Changing a nanobody against a cyanobacterial SGNH hydrolase-type esterase domain

The starting design is a nanobody that sits across a loop and a nearby helix of its target, an SGNH hydrolase-type esterase domain-containing protein from Cyanophyceae. All structures and binding effects here are computed estimates, not measurements.

Target: MRICFIGDSFVNGTGDPECLGWTGRICVAAQKQGYDVTYYNLGVRRETSADIKARWLQEVSCRLSPADDGRVVFSFGTNDTTIETDKTRIDFVESTENTRQILQVARQKFPVLMVGAPPIIDAEQNARTARLWNNSSKFV

Starting nanobody: EVQLVESGGGVVQPGGSLRLSCVASRITFPLSNVAWYRQTPGNQRDWLATIYGSGSTAYADSVKGRFTVSRDNAKNTVYLQMNSLRPEDTALYYCRDLYRSYWGQGTLVTVSS

In silico complex, binder last:
């Protein structure tokens, strides 16, 4: 199983003293449950939905083959709401449309999960997240 | 244990056609993303085509335009239509459910003059 984790600083694990992040901890939990997992951390600090839209398909296509079990996990959108020059970096309509277009394309080829930015505090939480992630109904 | 079952293999002349079928061993086991592969003795399995649950498809360059993958979700079956068959298409053909990583037993296709 090969997984691309795509998003911003939260996906990157910026500030994690172990440089593992929640993405790495989920994969450790999955390995302990007997899953053969390869993962790609594709988090880029400060990125908006527009930045993700511009790169995600090319980066995923380089890493996930149609010949293999490939899955995609997205977490982005917080940086769209950052105020610059008296307005958000990405307005609500564009943010929603970028997200819709990204997910619509991704779901045609991959199991897709869109994750909010919850803190990952312990192994129990990581194991629960890994179980949800492996549920095929959530990846359709 | 759930297995995939390939069928429809046989002996065919060059330029002929065959249709392979892939079905789960248990009727209540829904197929997800399904890929087709082939293998010749002493070689790795070569990927040929994938059909996603959405119905979207992808093909290896070696079979593009000659092979078509399709699915019938009501029958829980995936098909590989093989046209314009060549002697180099002679192999064991396998299907795989990518989410559950199940392999079938394979079905032999022989293309000979």
């Amino acid at each position: 199983m090969r997984i691309c984790f795509i998003g911003d600083s939260f996906v990157n694990g910026t500030g994690d003293p172990e440089c593992l992040g929640w993405t790495g901890r989920i994969c450790v939990a999955a390995q302990k449950q007997g899953y053969d997992v390869t993962y790609y951390n594709l988090g880029v600090r400060r990125e908006t939905s527009a930045d993700i839209k511009a790169r995600w398909l090319q980066e995923v296509s380089c890493r996930l083959s149609p010949a293999d079990d490939g899955r995609v996990v997205f977490s982005f959108g917080t940086n769209d709401t950052t105020i610059e020059t008296d307005k958000t970096r990405i307005d609500f309509v564009e943010s929603t449309e970028n997200t819709r277009q990204i997910l619509q394309v991704a779901r045609q080829k991959f199991p897709v999960l869109m994750v909010g930015a919850p803190p990952i505090i312990d192994a129990e939480q990581n194991a629960r997240t890994a179980r949800l992630w492996n549920n095929s109904s959530k990846f359709v | 244990e759930v297995q995939l079952v390939e069928s429809g293999g046989g002996v065919v002349q060059p330029g002929g056609s065959l249709r392979l079928s892939c079905v789960a061993s248990r009727i209540t086991f829904p197929l997800s993303n399904v890929a087709w592969y082939r293998q010749t003795p002493g070689n790795q399995r070569d990927w040929l085509a994938t059909i996603y649950g959405s119905g979207s498809t992808a093909y290896a360059d070696s079979v593009k335009g000659r092979f078509t993958v399709s699915r019938d979700n009501a029958k829980n079956t995936v098909y590989l239509q093989m046209n314009s068959l060549r002697p180099e298409d002679t192999a064991l053909y396998y299907c795989r459910d990518l989410y559950r990583s199940y392999w079938g037993q394979g079905t032999l296709v022989t293309v000979s003059s």

Numbering runs sequentially along each chain, without an antibody scheme. In the binder's framework, Tyr37 hydrogen-bonds to the backbone of target Ala67, and Trp47 rests against Pro66 and Ala67. In CDR2, Thr50 and Ala58 also meet the loop at Pro66, while Tyr52 and Ser54 meet the helix at Lys109 and Gln108, respectively. In CDR3, Leu98 lies against target Asp68 and Asp69, and Tyr99 against Pro111.

Every change is made in the binder, and each variant is compared with the template, meaning the best design so far.

1. Problem: Does changing Ala58 to Ile in CDR2 improve predicted binding over the template? Solution: No, it declines. Ala58 sets its methyl group against target Pro66, whereas with Ile the model cannot place the binder reliably. A larger hydrophobic group can suit a proline ring, but there may be no room here for a branched one.

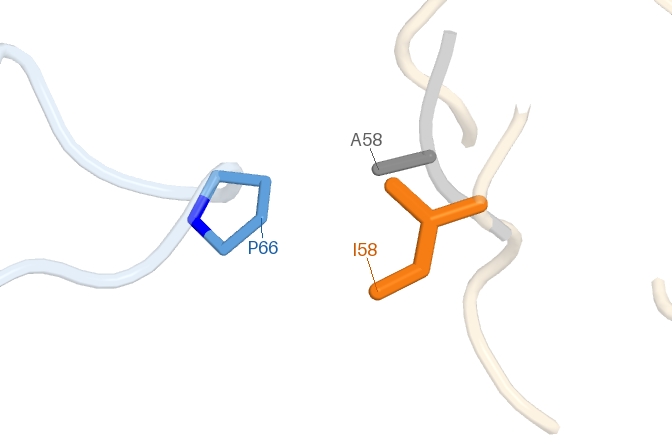
Ala58 to Ile beside target Pro66, with the old side chain gray, the new one orange and target residues blue. Each close-up shows one of several predicted models, with close polar atoms joined by dashes; the description keeps to bonds found in a majority of the models.

2. Problem: Is Tyr52 to Val, in CDR2, predicted to enhance affinity, reduce it or leave it unchanged? Solution: To reduce it. The tyrosine lies against target Lys109, and the Val variant has no dependable pose. An aromatic ring offers a broad face to lysine's long chain, which valine is probably too short to match.

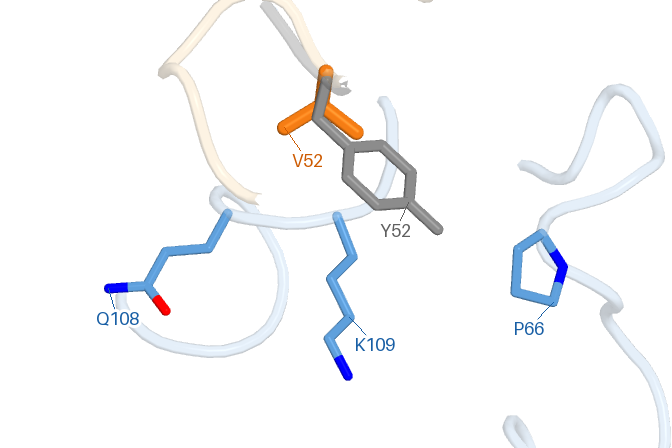
Tyr52 to Val, overlaid on the template's pose near target Gln108 and Lys109.

3. Problem: Up, down or flat: where does predicted binding go after Leu98 to Tyr in CDR3? Solution: Down. Leu98 fits against Asp68 and Asp69 in the target's loop, but with Tyr the docking becomes uncertain. The longer, rigid ring may crowd that loop.

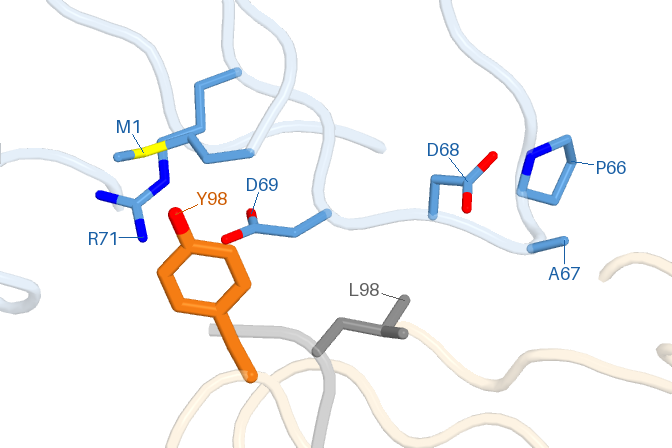
Leu98 to Tyr, overlaid on the template's pose near target Asp68 and Asp69.

4. Problem: What is the predicted consequence of Ser56 to Leu in CDR2? Solution: Improvement, and a large one. Serine only grazes target Gln108, while leucine settles against both Gln108 and Lys109. These polar residues have hydrocarbon stems, and covering them plausibly explains the gain. Elsewhere, binder Tyr99 picks up contacts with target Asp69 and Arg71. Leu56 joins the template.

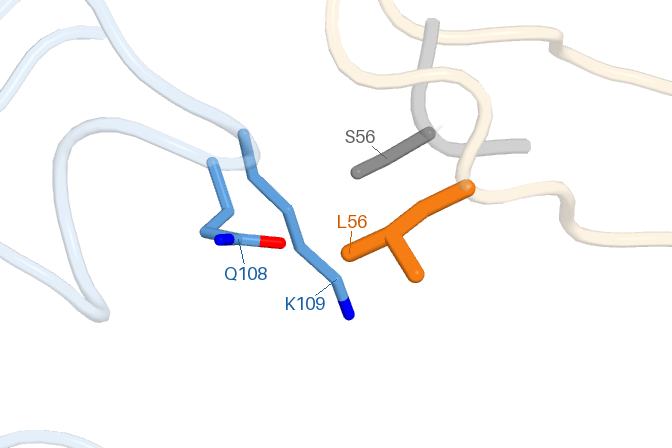
Ser56 to Leu beside target Gln108 and Lys109.

5. Problem: Compared with the template, does Tyr52 to Phe improve predicted binding? Solution: No, it declines sharply. Phenylalanine keeps the ring that lies against target Lys109, yet the complex is no longer modelled with confidence. This suggests that the hydroxyl matters as well as the ring, although the contacts do not show why.

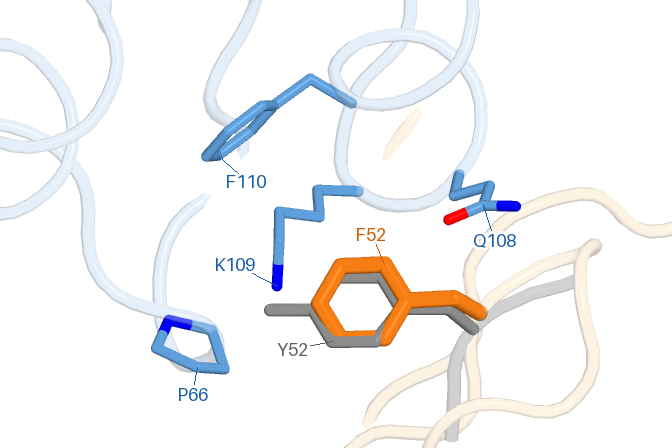
Tyr52 to Phe near target Gln108, Lys109 and Phe110.

6. Problem: How should we classify Tyr99 to Asp in CDR3: affinity-enhancing, affinity-reducing or neutral? Solution: Strongly affinity-reducing, by prediction. Tyr99 touches target Asp69, Arg71 and Pro111, and the Asp variant finds no convincing fit. Arg71 might seem to invite an acid, but repulsion from Asp69 could outweigh that attraction.

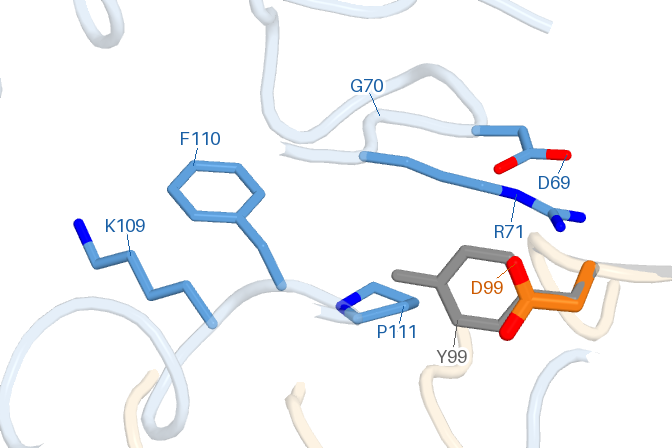
Tyr99 to Asp, overlaid on the template's pose near target Asp69, Arg71 and Pro111.

7. Problem: Is predicted binding up, down or flat after Tyr99 to Asn? Solution: Up. Where tyrosine simply leans on target Asp69, Arg71 and Pro111, asparagine hydrogen-bonds to Asp69 and to the backbone of Gly70. Its own backbone bonds to Arg71, and contact with Pro111 remains. Asparagine is close to aspartate in shape, but is neutral and can donate hydrogen bonds, which likely suits this spot where the loop enters a strand. The template now carries Leu56 and Asn99.

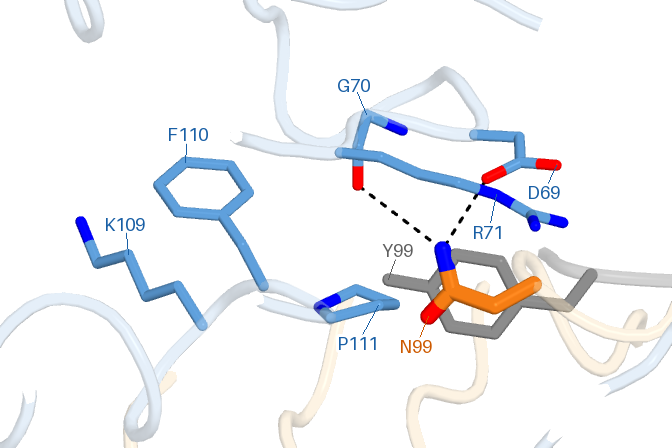
Tyr99 to Asn beside target Asp69, Gly70, Arg71 and Pro111.

8. Problem: What verdict describes the modelled effect of Ser54 to Gln in CDR2 on binding? Solution: Decline, and a steep one. Ser54 touches target Gln108 and hydrogen-bonds to its backbone, while with Gln the binder's position is left in doubt. Glutamine can form hydrogen bonds too, but its polar end probably extends too far for this close approach.

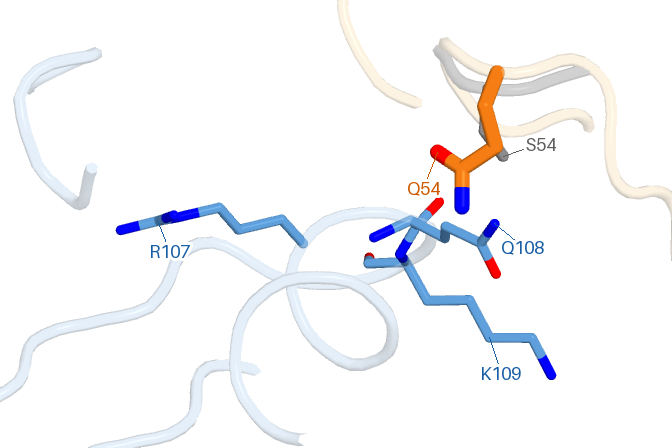
Ser54 to Gln, overlaid on the template's pose near target Gln108 and Lys109.

9. Problem: Does the Tyr52 to Thr variant have better predicted binding than the template? Solution: No, it is far worse. The packing of tyrosine on target Lys109 gives way to an unreliable pose. Threonine has a hydroxyl, but holds it close to the backbone and has no ring, so it presumably cannot cover the same surface.

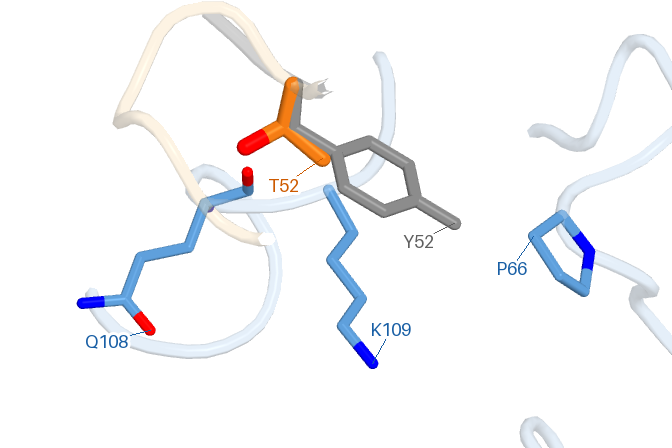
Tyr52 to Thr, overlaid on the template's pose near target Gln108 and Lys109.

10. Problem: Is Ser54 to Val expected to be affinity-enhancing, affinity-reducing or neutral? Solution: Strongly affinity-reducing. No trustworthy complex emerges. Valine is fairly small, but its side chain cannot hydrogen-bond to the backbone of target Gln108, and its branch may obstruct the approach that serine allows.

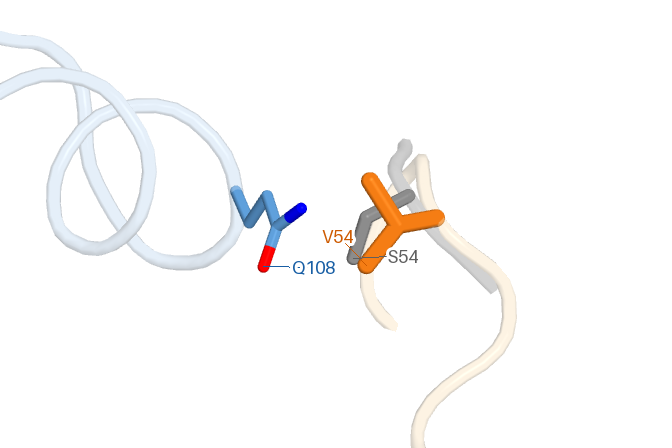
Ser54 to Val beside target Gln108.

11. Problem: After Leu98 to Arg, does computed binding go up, go down or stay flat? Solution: Far down. In the current template Leu98 rests against target Asp68, so a salt bridge looks possible, yet the Arg variant fails to dock convincingly. Opposite charges need a suitable geometry, and arginine may be too long for the space.

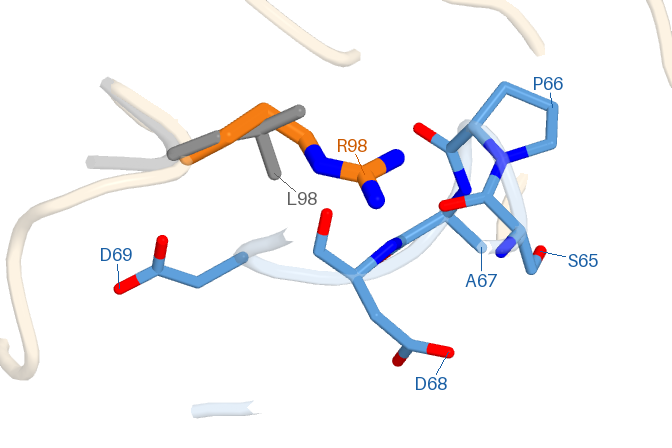
Leu98 to Arg, overlaid on the template's pose near target Asp68 and Asp69.

12. Problem: What does Thr50 to Met in CDR2 do to predicted binding? Solution: Decline, by a wide margin. Thr50 both touches target Pro66 and hydrogen-bonds to its backbone, and with Met the arrangement becomes uncertain. Methionine removes the hydroxyl and adds length, and either could be responsible.

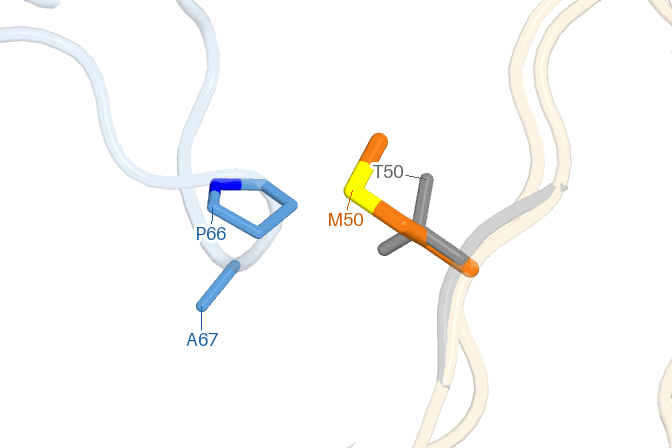
Thr50 to Met, overlaid on the template's pose near target Pro66 and Ala67.

13. Problem: Does Asn99 to Glu improve on the template's predicted binding? Solution: No, it falls steeply. Asn99 bonds to target Asp69, Gly70 and Arg71, whereas the Glu variant has no well-defined placement. Like aspartate, glutamate brings a negative charge near Asp69 and lacks the amide's hydrogen-bond donor, a likely reason that both fare poorly.

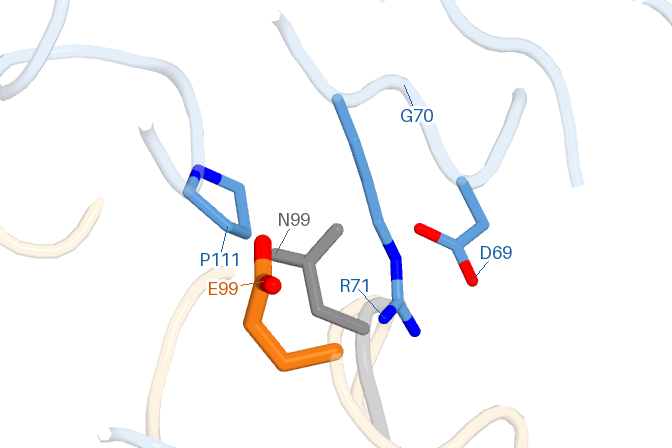
Asn99 to Glu, overlaid on the template's pose near target Asp69, Gly70 and Arg71.

14. Problem: Where does Ser54 to Asn belong: affinity-enhancing, affinity-reducing or neutral? Solution: Strongly affinity-reducing in the model. The template has serine bonded to the backbone of target Gln108, but with Asn the pose cannot be trusted. Taken with Gln and Val, this suggests that the position needs something very small, and that polarity alone is insufficient.

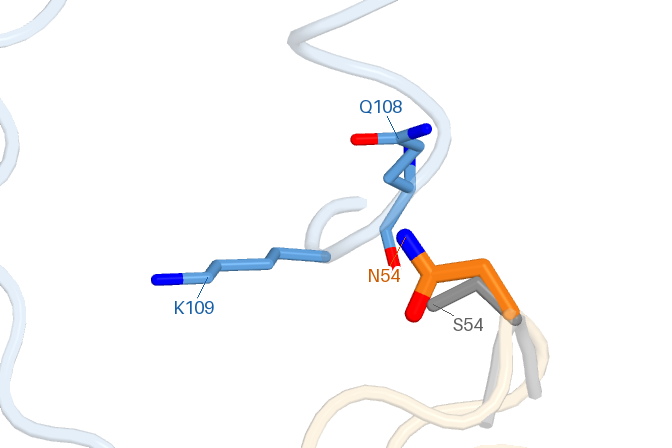
Ser54 to Asn, overlaid on the template's pose near target Gln108 and Lys109.

15. Problem: Up, down or flat: what is the prediction for binding after Asn99 to Ser? Solution: Well down, with no secure docking. Serine is neutral and can donate a hydrogen bond, so avoiding negative charge is apparently not enough. It is probably too short to bridge target Asp69 and Gly70 as asparagine does, and too small to supply tyrosine's packing.

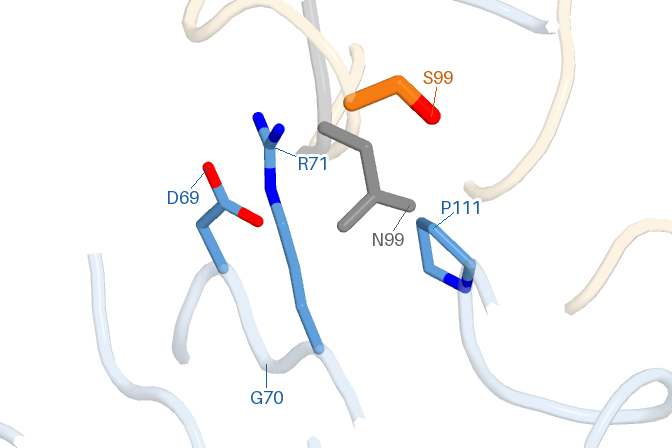
Asn99 to Ser, overlaid on the template's pose near target Asp69, Gly70 and Pro111.

16. Problem: Which word sums up the expected effect of Tyr52 to Gln on binding? Solution: Decline, and a large one. Glutamine offers some reach and a polar tip in place of the ring against target Lys109, but the model settles on no clear pose. With Val, Phe and Thr also losing, the position seems to need tyrosine's ring and hydroxyl together.

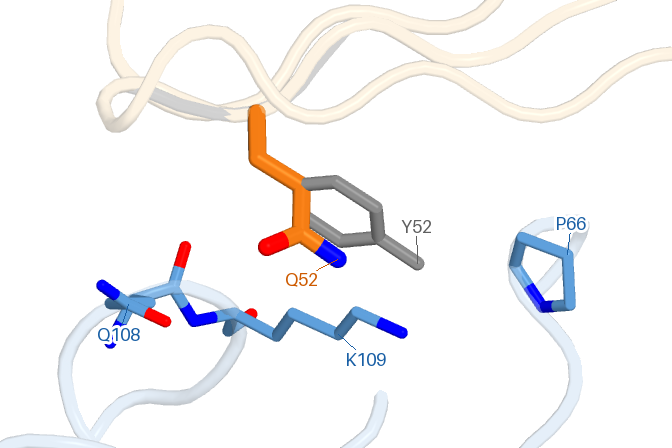
Tyr52 to Gln, overlaid on the template's pose near target Gln108 and Lys109.

17. Problem: Is predicted binding better than the template's after Leu98 to Trp? Solution: No, it is much worse. Leucine lies against target Asp68, while the bulky indole leaves the binder without a credible placement. Tyr, Arg and Trp are all larger than Leu, so limited room is the simplest reading of their losses.

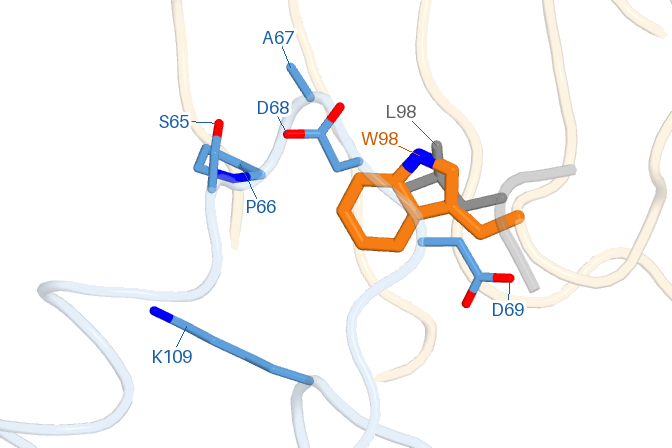
Leu98 to Trp, overlaid on the template's pose near target Ala67, Asp68 and Asp69.

The best design overall is variant 7, which combines Ser56 to Leu with Tyr99 to Asn. Its predicted binding is far better than the starting design's, and its interface is modelled with confidence.

Final nanobody: EVQLVESGGGVVQPGGSLRLSCVASRITFPLSNVAWYRQTPGNQRDWLATIYGSGLTAYADSVKGRFTVSRDNAKNTVYLQMNSLRPEDTALYYCRDLNRSYWGQGTLVTVSS

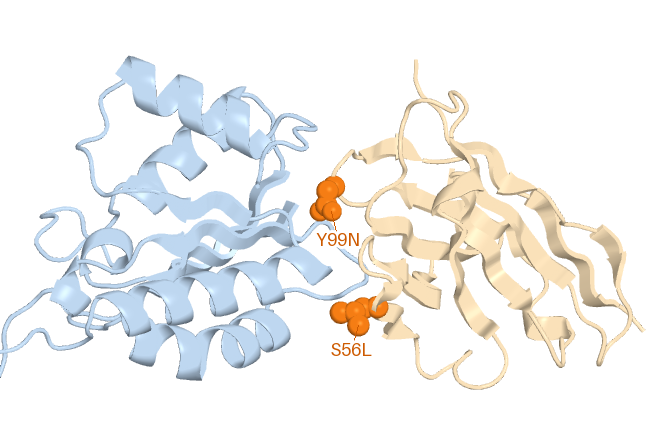
The whole final complex, with the target pale blue, the binder pale orange and the side chains that differ from the start as orange spheres.

What, then, does this target want from a binder? Along its loop, from Pro66 to Asp68, the predictions favor a close fit and hydrogen bonds to the backbone. Binder Tyr37 and Thr50 supply those bonds, with Trp47, a small Ala58 and a medium-sized Leu98 providing packing. At the target's helix, they favor Tyr52 against Lys109, a small Ser54 bonded to the Gln108 backbone, and a hydrophobic Leu56 covering both residues. Binder Asn33 in CDR1 also bonds to the Lys109 backbone in the final design, though, like Tyr37 and Trp47, it is untested by any change. Where target Asp69 leads into Gly70 and Arg71, the preferred partner is the neutral amide of Asn99.

The predictions argue against added bulk at binder positions 50, 54, 58 and 98, against giving up either the ring or the hydroxyl at 52, and against an acid or a serine at 99. They favor adding packing where the binder only just reaches the target, and matching hydrogen-bond geometry over simply pairing opposite charges.